# Editing a minibinder against NrdI

The target is NrdI, the class Ib ribonucleoside-diphosphate reductase assembly flavoprotein from Bacillaceae.

Target sequence: MKIYYYSIAGNIRRFLANCQLDAELLNASTIAAEPFVLVTNTLGFGEVPAPVAAFLRNNHRHLVAVASSGNRNWADNFARSADLISEQYNVPIILKFEMEGTPEDAKYFTERVRCIDETYRVK

Starting binder: MSPGEKAVPANFVLRKKARQSQLKELQKKREETLAKIAKGPTKDNKQDLKELNDAIAQLKDMLANIGADKKQALAEHREAERRQ

Every structure and binding outcome here was computed, not measured.

## Both helices and the target's Leu43–Phe45 loop

With p.Ala18Ile in place, predicted binding was weaker than for the starting binder, the first incumbent. Alanine in helix 1 had rested against the target's Phe45, and isoleucine reached its Trp74 too. The extra contact did not pay, perhaps because a β-branched side chain fitted awkwardly there.

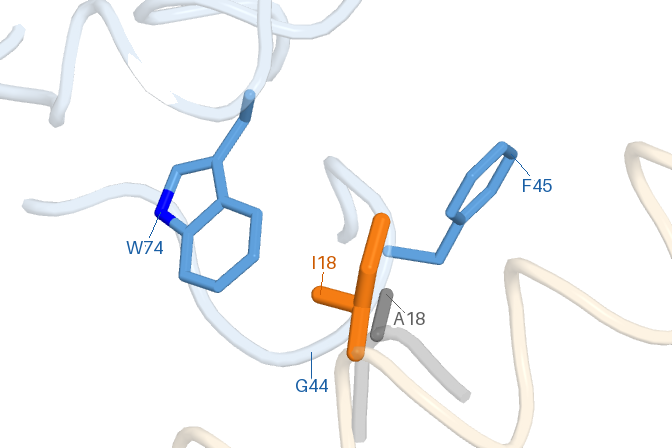
p.Ala18Ile beside target Gly44, Phe45 and Trp74, with the old side chain gray, the new one orange and target residues blue. Each close-up shows one of several predicted models, with close polar atoms joined by dashes; a bond that most other predictions lack is treated as absent in the text.

The design containing p.Ala18Arg/p.Asp48Leu/p.Gln58Arg/p.Leu59Gln was predicted to bind far more loosely. No reliable bound arrangement emerged. The edits removed Asp48, which had formed salt bridges with target Arg13 and Arg14, and Gln58, which had hydrogen-bonded to target Tyr6 and the Ala50 backbone, but no single edit could be blamed.

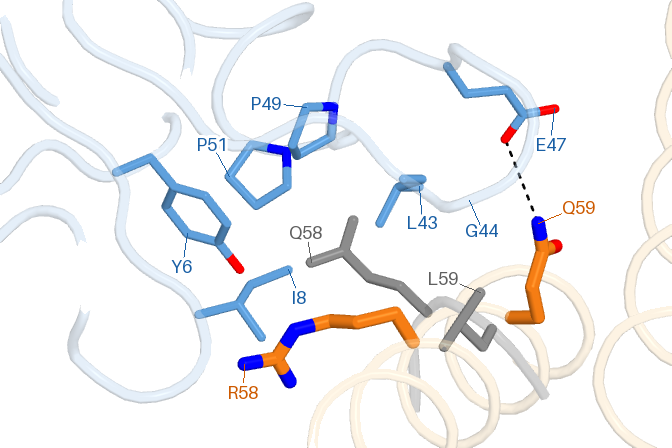
p.Gln58Arg/p.Leu59Gln near target Tyr6, Leu43, Gly44 and Pro49.

Against the incumbent, the p.Gln22Asp variant lost on predicted affinity. Aspartate kept glutamine's hydrogen bond to the target's Gly44 backbone but no longer lay against its Leu43, which also lost binder Gln58 and Met62. A short, charged side chain was probably a poor cover for that leucine.

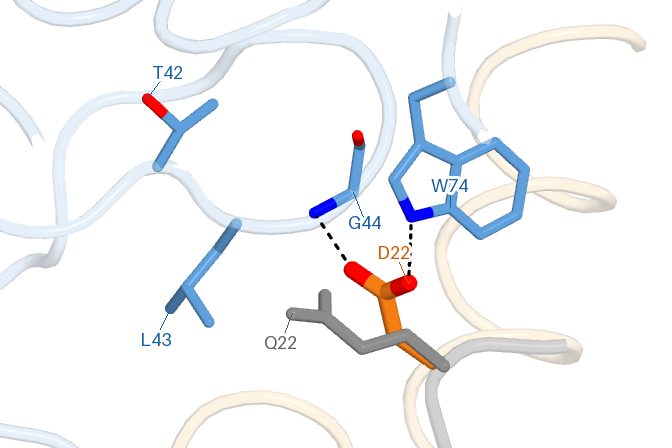
p.Gln22Asp beside target Leu43 and Gly44.

## Helix 2 and the target's Arg13

Modelled binding after p.Asp48Gly was worse than the incumbent's. Aspartate had touched target Ala9 and paired with Arg13 and Arg14; with glycine, the binder could not be placed with confidence. Lost charge pairing and a floppier helix were both plausible causes.

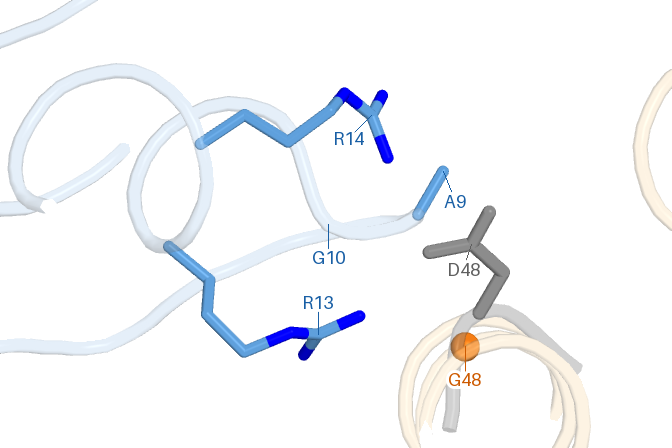
p.Asp48Gly near target Ala9, Arg13 and Arg14.

Once the binder took on p.Glu51Asp, its predicted engagement was impaired. Glutamate had hydrogen-bonded to target Ser7 and the Ala9 and Gly10 backbone, and paired with Arg13. The variant's placement was uncertain, but a shorter side chain may have held the charge where it was poorly satisfied.

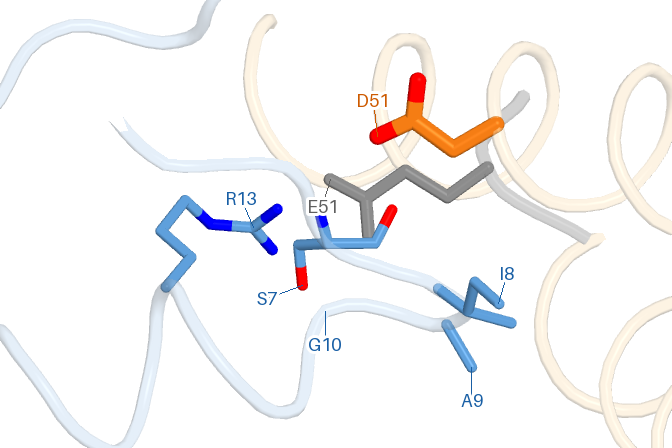
p.Glu51Asp near target Ser7, Ala9, Gly10 and Arg13.

## The loops around target Gly44 and Ile8

When p.Arg19Tyr/p.Gln22His was applied, modelled binding strengthened, and this design became the incumbent. Tyr19 traded arginine's salt bridge with target Glu47 for a hydrogen bond and lay across Gly44, Phe45 and Glu47, while binder Arg15 took over the salt bridge. His22 retained the Leu43 contact and Gly44 backbone bond, adding packing on Gly44. Flat rings plausibly suited the exposed backbone at a glycine, though neither edit was tested alone.

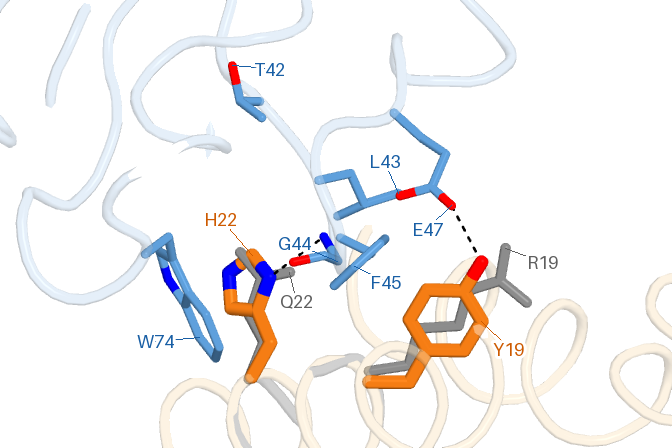
p.Arg19Tyr/p.Gln22His against target Leu43, Gly44, Phe45 and Glu47.

With p.Glu51Ala in place, predicted binding was stronger than the incumbent's, and the edit was kept. Alanine gave up all of glutamate's polar contacts and simply touched target Ile8, which binder Leu52 now reached too. Together with the aspartate result, this suggested that a partly buried carboxylate here cost more than its bonds repaid.

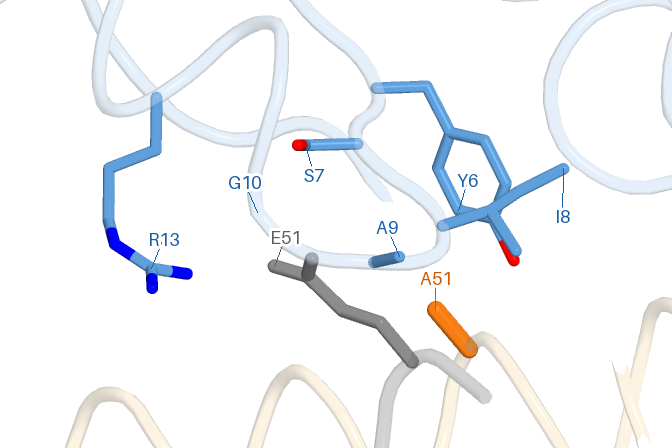
p.Glu51Ala beside target Ser7, Ile8, Gly10 and Arg13.

## Helix 1 along Phe45 and Trp74

The design containing p.Arg15Lys/p.Ala18Gly/p.Leu52Glu/p.Asp54Asn was computed to bind more loosely. Lys15 lacked the salt bridge to target Glu47, Gly18 lost alanine's packing on Phe45 and Trp74, and Glu52 let go of Ile8. Position 54 stayed peripheral. Any of those losses could have mattered.

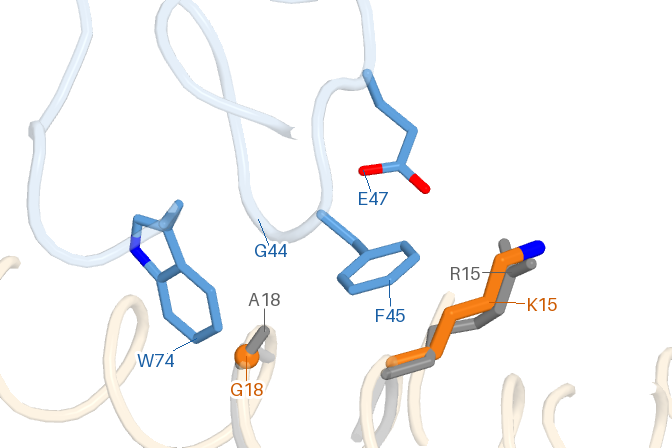
p.Arg15Lys/p.Ala18Gly near target Phe45, Glu47 and Trp74.

Against the incumbent, the p.Glu25Gln variant tied on predicted affinity and was not adopted. Glutamate had only grazed target Asn71 and Met99, and glutamine grazed just Asn71, so charge at this edge seemed unimportant.

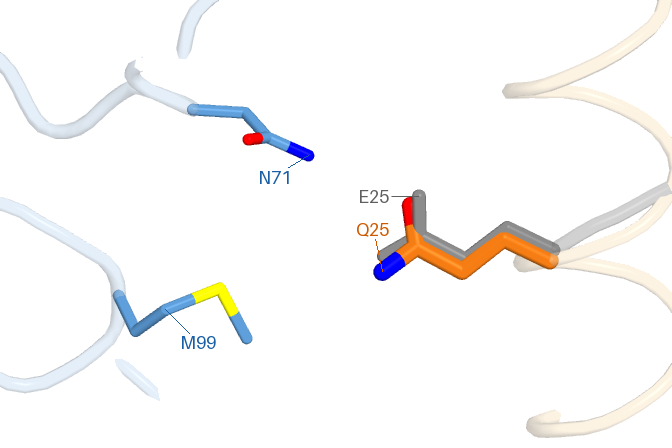
p.Glu25Gln near target Asn71 and Met99.

Modelled binding after p.Pro9Val/p.Ser21Trp/p.Asp54Glu/p.His77Val was better than the incumbent's, and all four edits were carried forward. Trp21 offered target Trp74 a broad ring in place of serine. In helix 2, the longer Glu54 hydrogen-bonded to target Tyr6 and leaned on Pro51, both of which aspartate had only brushed. Positions 9 and 77 made no lasting target contact before or after. The credit could not be divided.

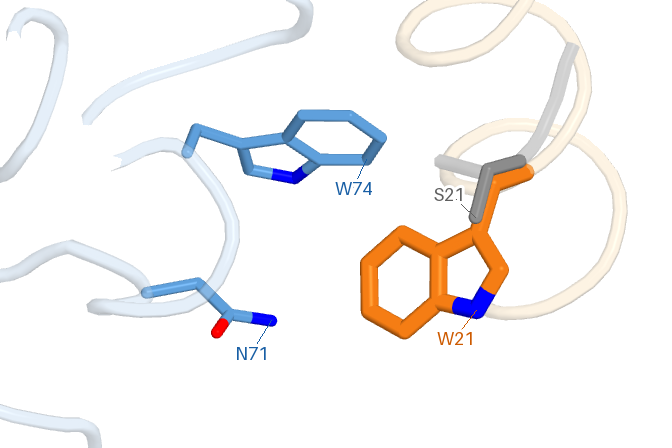
p.Ser21Trp beside target Asn71 and Trp74.

When the binder took on p.Trp21Leu, its predicted engagement was preserved, and Trp21 stayed. Leucine also sat against target Trp74, so an aromatic ring appeared unnecessary.

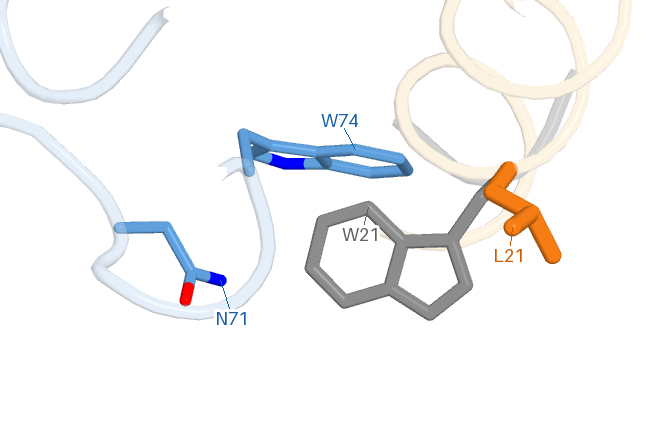
p.Trp21Leu beside target Asn71 and Trp74.

When p.Ala18Glu/p.Tyr19Asn/p.Asp44Ser/p.Gln47Glu was applied, modelled binding weakened sharply. Glu18 gained a hydrogen bond to target Trp74 but put a charge among aromatic rings. Asn19 replaced tyrosine's broad contact with a bond to the Phe45 backbone, and Ser44 lost the salt bridge to target Arg13. Binder position 47 still touched target Leu25. The new hydrogen bonds apparently could not offset the losses.

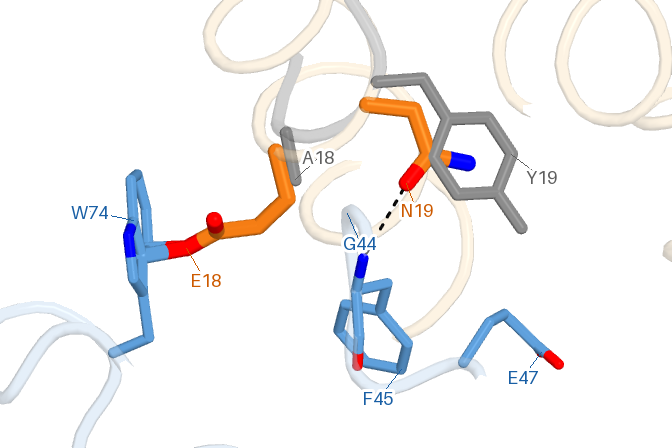
p.Ala18Glu/p.Tyr19Asn near target Gly44, Phe45, Glu47 and Trp74.

With p.Ala18Pro/p.Gln47Met in place, predicted binding was far weaker than the incumbent's. Both positions kept their target partners, but binder Leu14 and Arg15 came off target Phe45, and Arg15 lost its salt bridge. Proline probably distorted helix 1, although it was not tested separately.

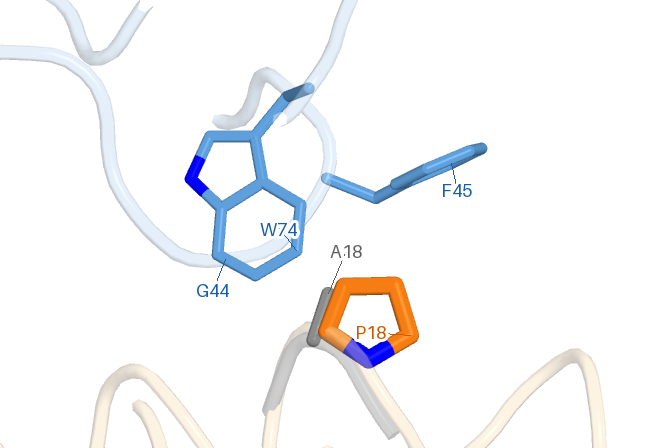
p.Ala18Pro beside target Phe45 and Trp74.

The design containing p.Trp21Tyr was predicted to bind about as tightly as the incumbent, which stood. Tyrosine met target Trp74 just as tryptophan and leucine had, suggesting a tolerant position.

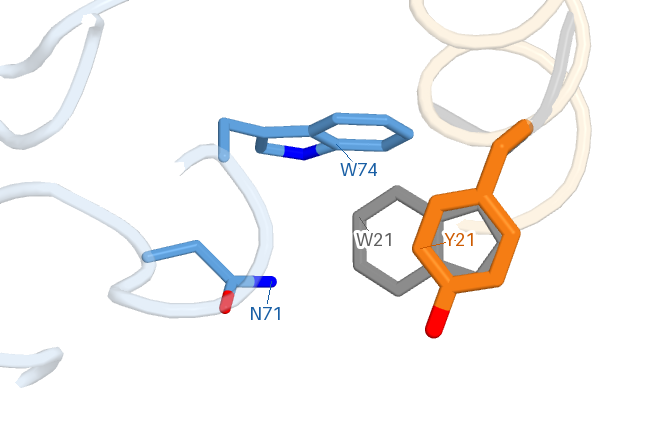
p.Trp21Tyr beside target Asn71 and Trp74.

Against the incumbent, the p.Tyr19Leu/p.Lys29Phe variant lost on predicted affinity. Leu19 touched only target Gly44, giving up Phe45 and the hydrogen bond to Glu47, while Phe29 met target Ala9 as lysine had. Losing tyrosine's ring and hydroxyl was the likelier explanation.

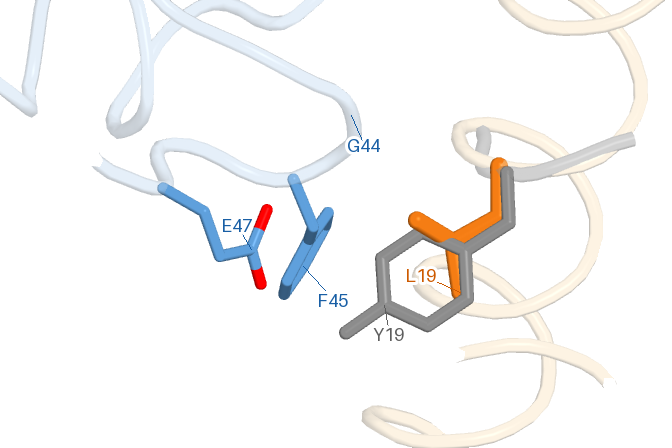
p.Tyr19Leu near target Gly44, Phe45 and Glu47.

## Alanines and their neighbours on both helices

Modelled binding after p.Ala55Gly was on par with the incumbent's, so alanine remained. Glycine lost the contact with target Ile8 and only skimmed Leu43, implying that this methyl group contributed little.

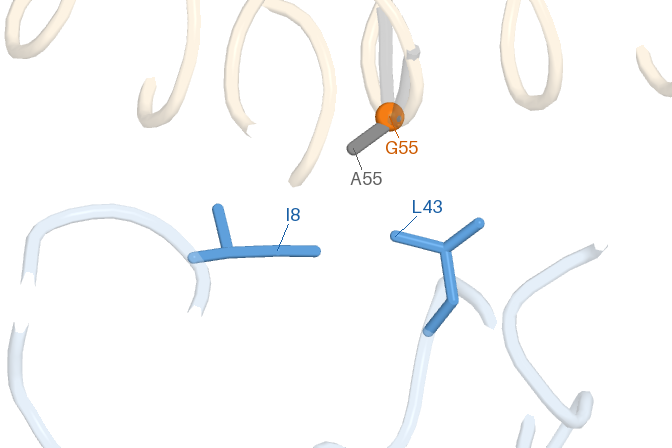
p.Ala55Gly near target Ile8 and Leu43.

Once the binder took on p.Ala18Asn/p.Glu54Arg, its predicted engagement was severely impaired. Asn18 kept alanine's partners and added hydrogen bonds to the target's Gly44 and Phe45 backbone. Arg54, however, lost the bond to target Tyr6 and the packing on Pro51, while binder Ala51 left Tyr6 and Leu26 left Ile8. Either edit could have been responsible.

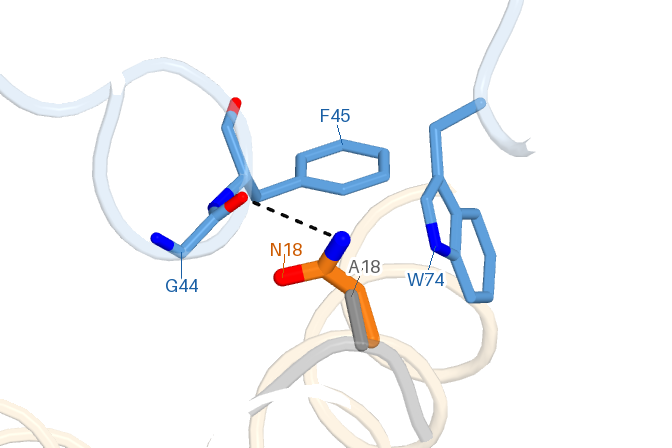
p.Ala18Asn beside target Gly44, Phe45 and Trp74.

## What the target wants from a binder

The best design carried p.Pro9Val/p.Arg19Tyr/p.Ser21Trp/p.Gln22His/p.Glu51Ala/p.Asp54Glu/p.His77Val. It was predicted to bind far better than the start, with a confidently modelled interface.

Final binder: MSPGEKAVVANFVLRKKAYQWHLKELQKKREETLAKIAKGPTKDNKQDLKALNEAIAQLKDMLANIGADKKQALAEVREAERRQ

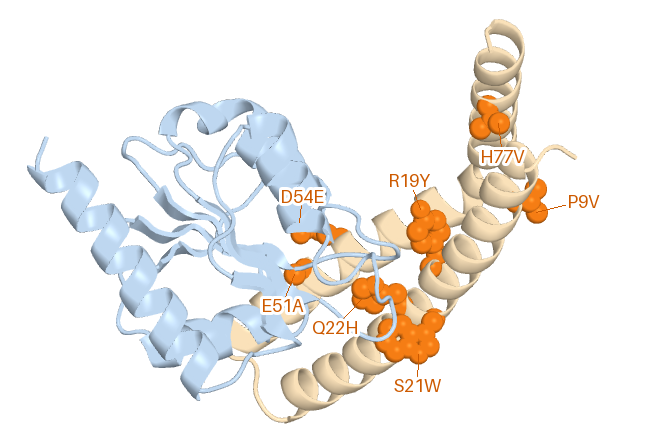
The final complex, with the target pale blue, the binder pale orange and side chains differing from the start as orange spheres.

On helix 1, the predictions favored alanine at 18 against target Phe45 and Trp74; every design replacing it fared worse, though only isoleucine was tested alone. They also favored Tyr19 and His22 together over the target's Leu43–Glu47 loop, with Arg15 pairing with Glu47. Position 21 accepted tryptophan, leucine or tyrosine.

On helix 2, they favored Asp44 and Asp48 facing target Arg13, but small, uncharged Ala51 beside Leu52 on target Ile8. The best model also had Glu54 bonding to target Tyr6, and Gln58, Leu59 and Met62 covering Leu43, although their individual contributions were not isolated.

The predictions argued against isoleucine at 18, aspartate at 22, glycine at 48, an acid at 51 and, less directly, proline at 18 or losing the ring at 19. Extra hydrogen bonds alone were no guide to better predicted binding.